The target is the ligand-binding domain of an AsnC/Lrp-family transcription regulator. Its binding site is a largely hydrophobic face of β-strands, bordered by loops that carry charged and aromatic side chains.

Target sequence: MITAIVLISADVHQIPETAQAVADVPGVAEVYSCAGDVDLIAKVRVRDHEQIAEVVTNQINRIPGVTHTATHIAFRSYSSADTEATFSLGE

Starting design, a helical minibinder of 63 residues: GSEEDLLRMAEEFAREEAPEMLKNAKSESEREIVEDFMRAFEKAEGEEKIKIFKDFIRRMAAS

Structure prediction before any mutation:
Amino acid sequence: MITAIVLISADVHQIPETAQAVADVPGVAEVYSCAGDVDLIAKVRVRDHEQIAEVVTNQINRIPGVTHTATHIAFRSYSSADTEATFSLGE
Amino acid sequence: GSEEDLLRMAEEFAREEAPEMLKNAKSESEREIVEDFMRAFEKAEGEEKIKIFKDFIRRMAAS
Repeated sequence: MITAIVLISADVHQIPETAQAVADVPGVAEVYSCAGDVDLIAKVRVRDHEQIAEVVTNQINRIPGVTHTATHIAFRSYSSADTEATFSLGE
Repeated sequence: GSEEDLLRMAEEFAREEAPEMLKNAKSESEREIVEDFMRAFEKAEGEEKIKIFKDFIRRMAAS
């Protein structure tokens, strides 16, 4: 499994809807809400590097509320800490 | 909430991922970006840590 961190700039009036849409993309494990010029951060977990491009370019980038993304492919998988330390927007 | 979860993830990233990136940096530019991040992140508090984390990810994506 490969982990990527995706910074997502989104329309401020569509943040809840955009966060939900991002969370629904297959391969997105967690979505974090934050304030400022980057409103969401997604942790993506997929089998290979080609799937990162699919998730980011063909799925996340096509969500109407998303205006910009920046992606970092992580060196490590973060296997044990991924499930409890991350919480979806709006809970 | 969500900001606390993000801060916790950023702190884990700084502790676990950044040192590995520094050890395996493939260019001087990458090394500088990682070193700048680690230094700034250690001195920052709260929301400043989040800002520094975002800037780091942005710089890495551009490099």

Helix 1 of the binder runs from target Y32 and S33 past H72 to the loop holding F75, R76 and Y78. Helix 3 covers target I5, L7 and I41 and reaches the acidic loop around D37. All structures and binding effects here are computed, and none is measured. Each mutant is built on, and compared with, the best design so far, called the parent.

## Mutant 1: I57→N

Logged I57→N. Predicted affinity for the target: much worse. In the parent, I57 on helix 3 rests against target I5, L7 and H72, whereas the mutant cannot be placed reliably on the target. The likely cost is putting a polar amide against a mostly hydrophobic patch. I57 stays.

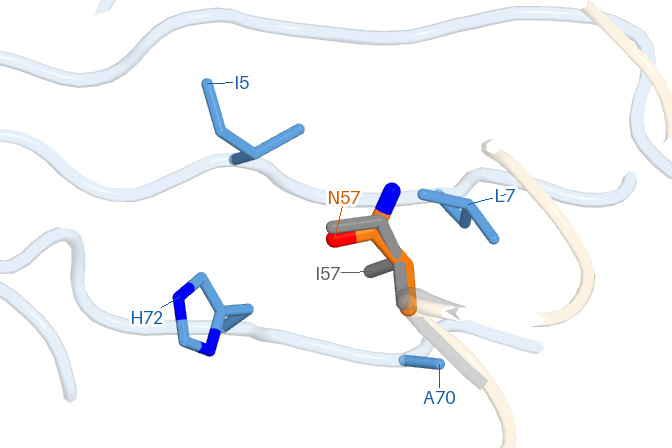
I57→N laid onto the parent's pose, with the old side chain in gray, the new one in orange and target I5, L7, A70 and H72 in blue. In every panel, a dashed line is a polar contact in that particular model; the text goes by what most predictions agree on, which may be fewer bonds.

## Mutant 2: F53→W

In the model, F53→W renders the binder far less sticky toward the target. F53, a turn before binder I57, lies on target I5 and I41. With tryptophan, no dependable binding mode emerges. Both residues are aromatic, which suggests that the larger indole does not fit the space. The parent is unchanged.

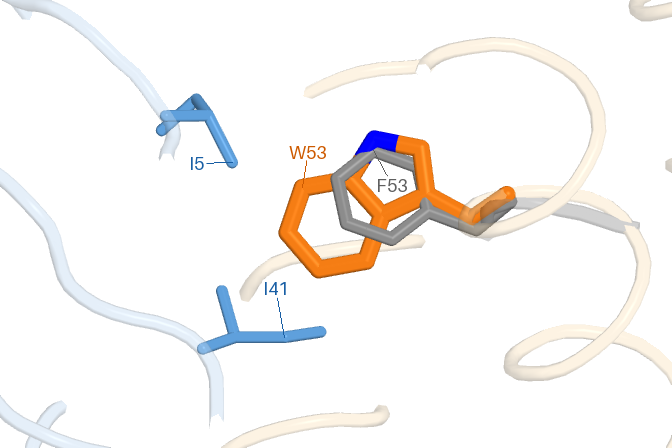
F53→W overlaid on the parent's pose, beside target I5 and I41.

## Mutant 3: E3→V

Against the parent, E3→V is predicted to leave binding about the same. E3, near the start of helix 1, only grazes target S33, and valine makes no lasting contact. Binder I57 also loses its contact with target I5. The glutamate seems to contribute little, but valine is not adopted.

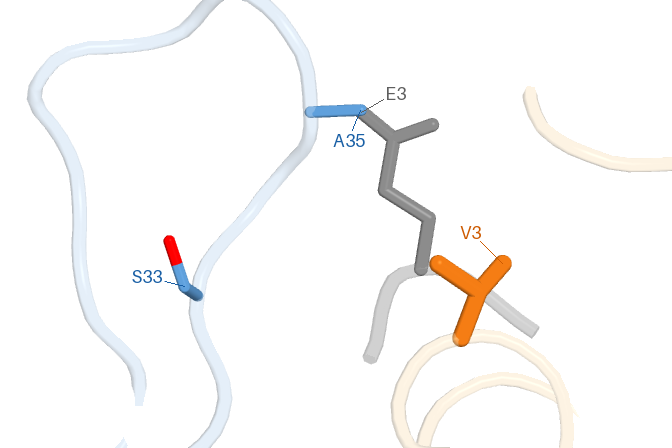
E3→V near target S33 and A35.

## Mutant 4: E3→Y

Compared with the parent, the binder carrying E3→Y shows a gain in predicted affinity. The light touch on target S33 goes, and tyrosine finds no stable partner. Elsewhere, binder K54 gains a salt bridge to target D39, while binder M9 leaves target I5. Any benefit appears indirect, since the contacts at position 3 do not explain it. This mutant becomes the parent.

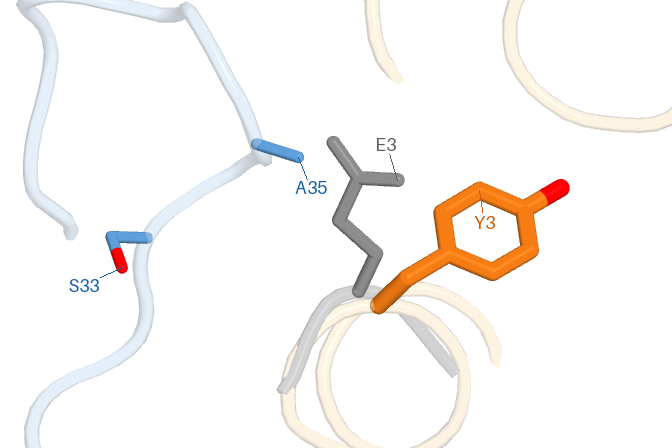
E3→Y with target S33 and A35.

## Mutant 5: Y3→T

Put simply, Y3→T is expected to make this binder stick about as before. Unlike tyrosine, threonine brushes target S33 and C34. Binder I50 picks up target C34, and binder I57 loses target H72. The salt bridge from binder K54 to target D39 becomes a simple contact, so that bridge is a doubtful explanation for the previous gain. Y3 stays.

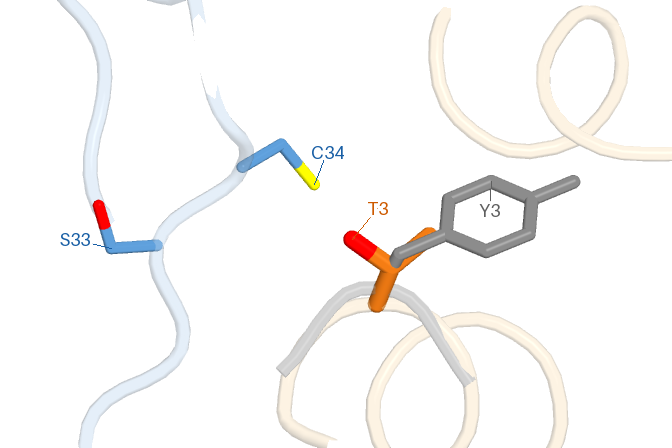
Y3→T next to target S33 and C34.

## Mutant 6: K54→N

Mutant K54→N is modelled as a severely compromised binder. K54 on helix 3 does two jobs: its hydrocarbon stem lies on target L7 and I41, and its charged tip pairs with target D37 and D39. Short, neutral asparagine probably does neither, and the mutant has no trustworthy pose. K54 is retained.

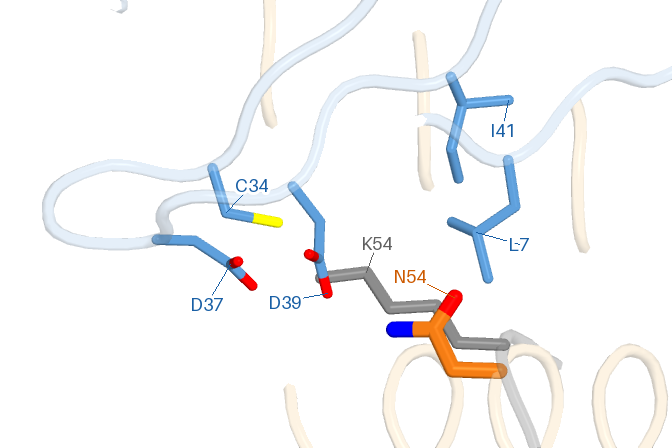
K54→N laid onto the parent's pose, among target L7, D37, D39 and I41.

## Mutant 7: E17→R

Logged E17→R. Computed affinity for the target: sharply reduced. E17 on helix 1 hydrogen-bonds to target H72 and to the backbone of F75 and R76, while touching A74 and F75. The arginine mutant settles into no convincing complex. A bulky, positive hydrogen-bond donor presumably cannot replace an acceptor against this loop. E17 stays.

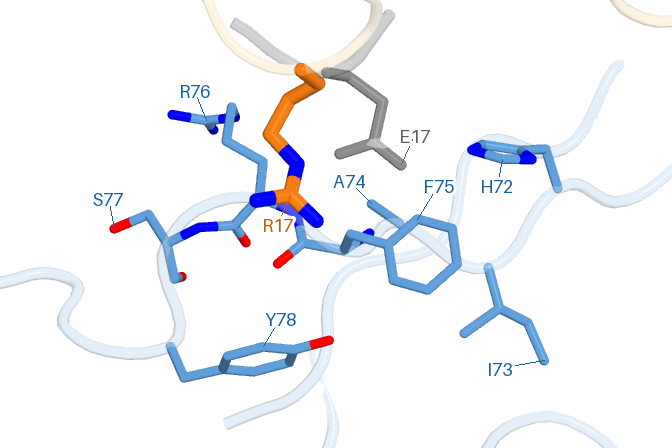
E17→R superposed on the parent's pose, with target residues H72 through Y78.

## Mutant 8: E12→I

As modelled, E12→I renders the binder less sticky toward the target. Neither side chain at this helix 1 position holds a consistent target contact in this comparison. Elsewhere, binder N24 loses target F75, binder K54 loses its bridge to target D39, and binder I57 trades target H72 for A70. These scattered changes give no clear cause. The mutation is dropped.

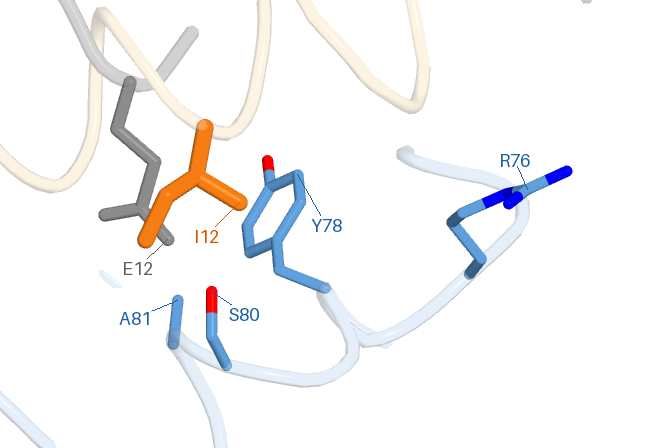
E12→I with target R76, Y78, S80 and A81.

## Mutant 9: K54→H

Against the parent, K54→H is predicted to give a far poorer binder. Its placement is too uncertain to assign contacts. Histidine is shorter and stiffer than lysine and mostly uncharged, so it probably cannot both lie along target L7 and I41 and pair with D37 and D39. The parent stands.

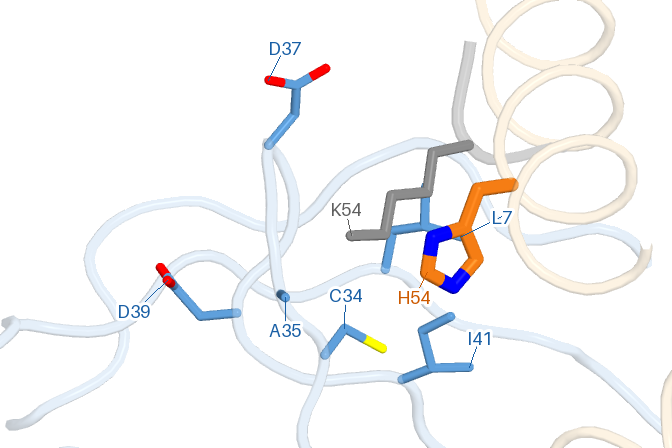
K54→H among target L7, D37, D39 and I41.

## Mutant 10: K54→A

Compared with the parent, the binder carrying K54→A shows a large loss of predicted affinity. Alanine just skims target L7 and V38, giving up lysine's packing and salt bridges. Binder R58 also loses its bridge to target D39. Since alanine is unlikely to clash, the loss probably reflects what lysine itself supplies. K54 stays.

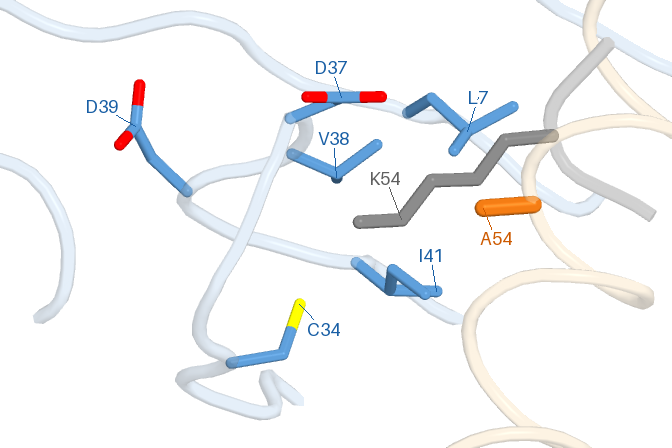
K54→A with target L7, D37, V38, D39 and I41.

## Mutant 11: D5→F

Put simply, D5→F is predicted to make this binder stick much less tightly. Both side chains lean on target Y32 from helix 1, but with phenylalanine the binder shifts. Binder F53 loses target I41, and binder K54 loses target L7 and its bridge to D39. Accommodating the ring may pull helix 3 out of place. D5 is kept.

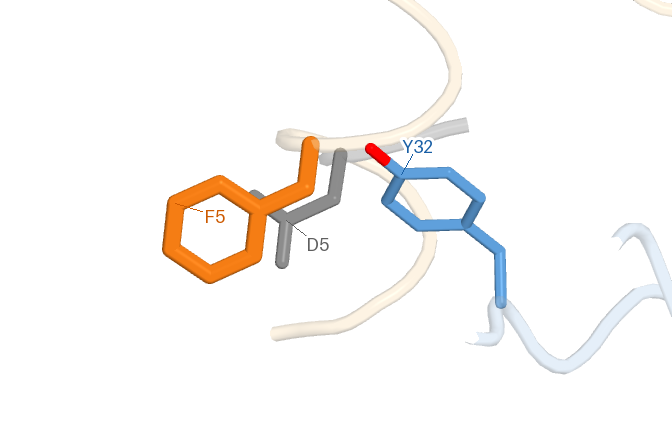
D5→F beside target Y32.

## Mutant 12: F13→N

Mutant F13→N behaves in the prediction as a much weaker binder. F13, midway along helix 1, sets its ring against target H72. With asparagine there is no well-defined complex, possibly because a small polar side chain leaves that surface uncovered. The parent keeps F13.

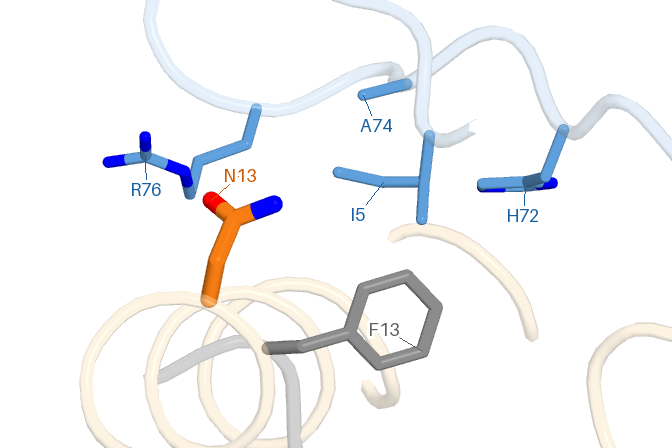
F13→N laid onto the parent's pose, near target I5, H72, A74 and R76.

## Mutant 13: K54→V

Logged K54→V. Predicted affinity for the target: worsened. Valine contacts target V38 in place of lysine's L7, I41, D37 and D39. Binder R58 switches its bridge from target D39 to D37 and also bonds to that residue's backbone. Binder M9 regains target I5, while binder N24 and F53 lose target F75 and I41, respectively. Some hydrophobic packing and the rearranged R58 may explain why valine costs less than asparagine, histidine or alanine. K54 stays.

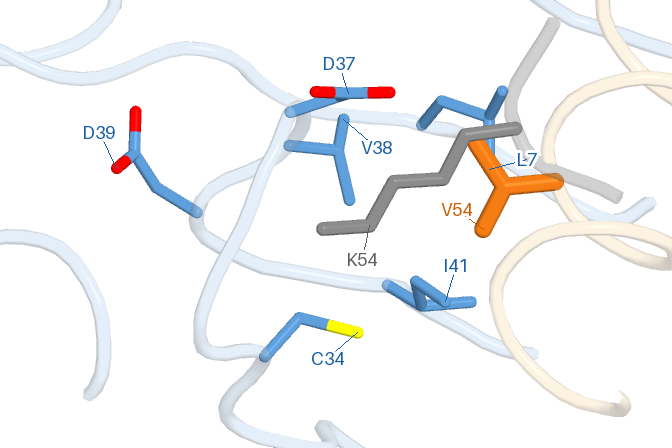
K54→V among target L7, D37, V38, D39 and I41.

## Mutant 14: E16→N

By computation, E16→N renders the binder about as sticky as before. E16 on helix 1 forms a salt bridge with target R76, which asparagine hardly reaches. Binder K54 loses its bridge to target D39, and binder I57 moves from target H72 to A70. The pairing with R76 seems dispensable, as salt bridges open to water often are. The parent is unchanged.

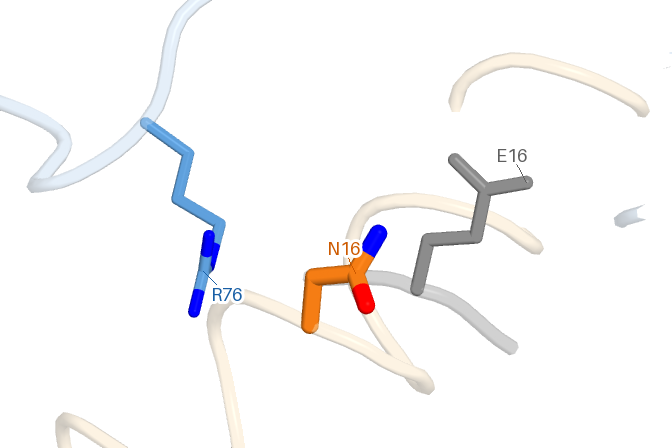
E16→N next to target R76.

## Mutant 15: E16→D

Against the parent, E16→D is predicted to leave binding essentially unchanged. The shorter acid gives up the bridge to target R76 and lightly touches Y78, while binder M9 regains target I5. This again suggests that the bridge adds little. E16 remains.

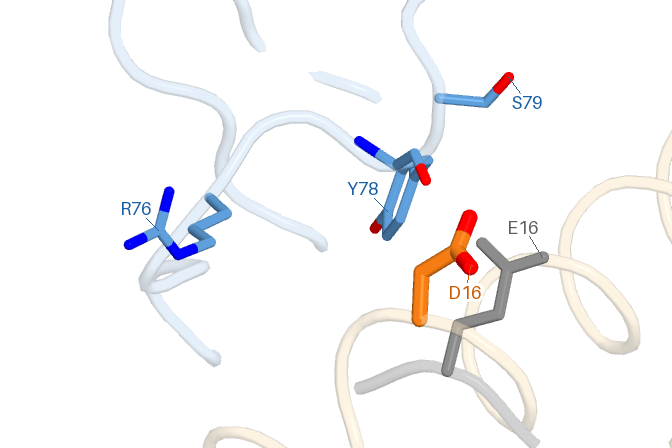
E16→D with target R76, Y78 and S79.

## Mutant 16: L6→F

Compared with the parent, the binder carrying L6→F shows a steep loss of modelled affinity. Phenylalanine meets the same target residues as leucine: Y32, C34 and I41. Further along helix 1, however, binder M9 moves from target Y32 to I5, and binder E17 loses target A74 and its bond to the F75 backbone. The extra bulk may disturb how the whole helix sits. L6 stays.

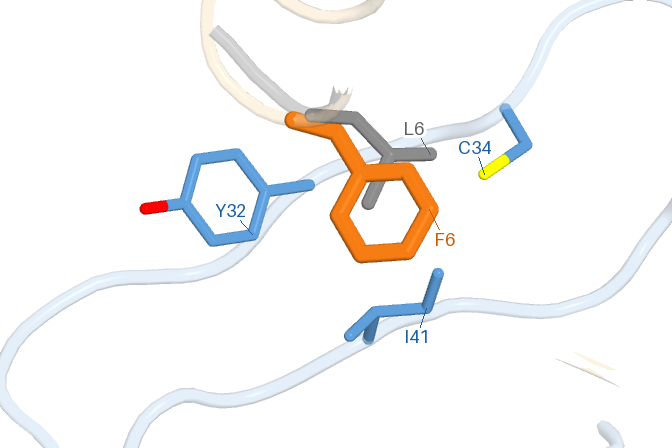
L6→F against target Y32, C34 and I41.

## Mutant 17: F13→Y

Put simply, F13→Y is expected to make this binder stick more tightly. Phenylalanine only rests on target H72, whereas tyrosine hydrogen-bonds to it and contacts target Y78. Keeping the ring while adding a hydroxyl plausibly explains why tyrosine helps where asparagine does not.

Helix 3 adjusts too. Binder K54 and R58 release target D39, with K54 gaining target V38 and a bond to the A35 backbone, and R58 bridging to target D37. Binder F53 loses target I41. This mutant, carrying E3→Y/F13→Y, becomes the parent.

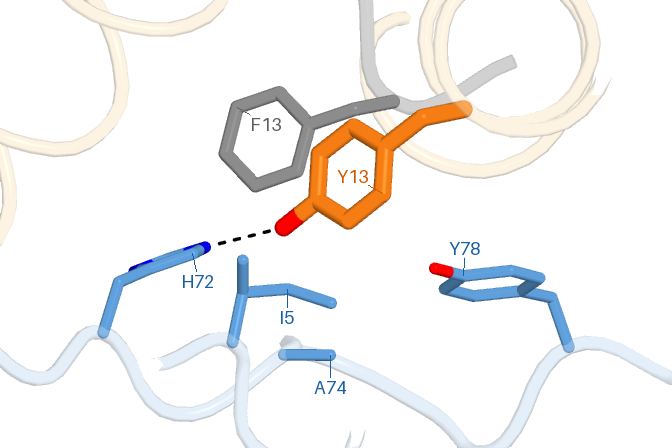
F13→Y with target I5, H72, A74 and Y78.

## Mutant 18: M21→E

Mutant M21→E is modelled as an improved binder. M21, late in helix 1, lies against target H72. Glutamate instead hydrogen-bonds to H72 and to the backbone of target F75, with no other contact changes. This edge of the site offers polar groups, which a carboxylate can probably satisfy better than methionine. The mutation is carried forward into the new parent.

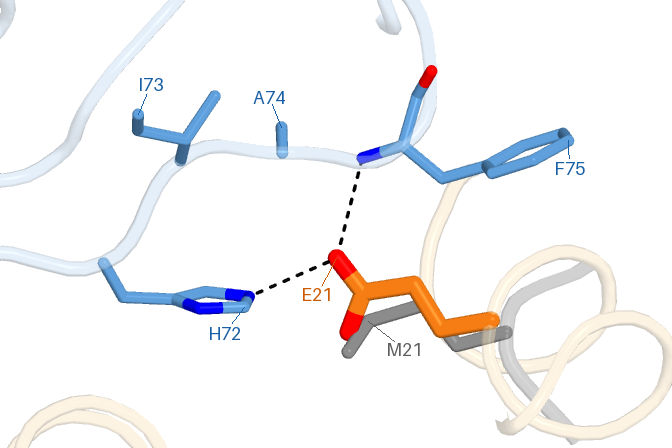
M21→E beside target H72, I73, A74 and F75.

## Mutant 19: F53→M

Logged F53→M. Predicted affinity for the target: much worse. F53 sits against target I5, which methionine scarcely reaches. Binder I57 gains target A70, but binder E12 and Y13 lose target Y78, and binder E17 loses target A74. Together with the tryptophan result, this suggests that the position depends on shape as well as hydrophobicity. F53 stays.

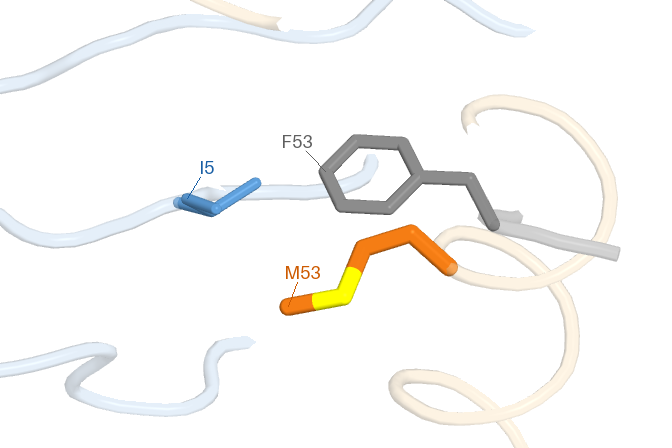
F53→M next to target I5.

## Final design

The best design overall is E3→Y/F13→Y/M21→E. It is predicted to bind far better than the starting design, and its interface is modelled with confidence.

Final sequence: GSYEDLLRMAEEYAREEAPEELKNAKSESEREIVEDFMRAFEKAEGEEKIKIFKDFIRRMAAS

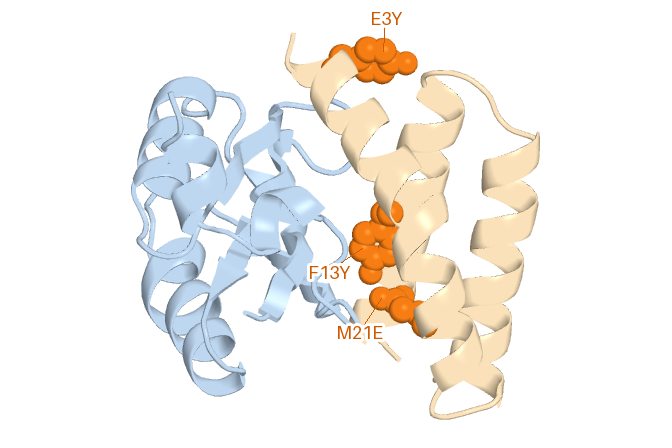
The whole final complex, with the target in pale blue, the binder in pale orange and the side chains of E3→Y/F13→Y/M21→E as orange spheres.

## What this target wants

On the hydrophobic face formed by target I5, L7, Y32 and I41, the predictions favor closely fitted nonpolar side chains: binder L6, F53 and I57. Where that face meets the acidic loop, they favor lysine at binder position 54, whose long stem packs while its charge reaches target D37.

Around target H72 and the loop from A74 to Y78, they favor hydrogen bonding. Binder Y13 supplies both a ring and a hydroxyl, and binder E17 and E21 offer acceptors to the loop backbone. Binder positions 3 and 16 are more tolerant, although tyrosine is preferred to glutamate at 3 for no evident structural reason.

The predictions argue against larger rings at binder positions 5, 6 and 53, methionine at 53, and small polar residues at 13 or 57. They also disfavor reversing the charge at 17, replacing K54 with a shorter side chain and, less strongly, isoleucine at 12.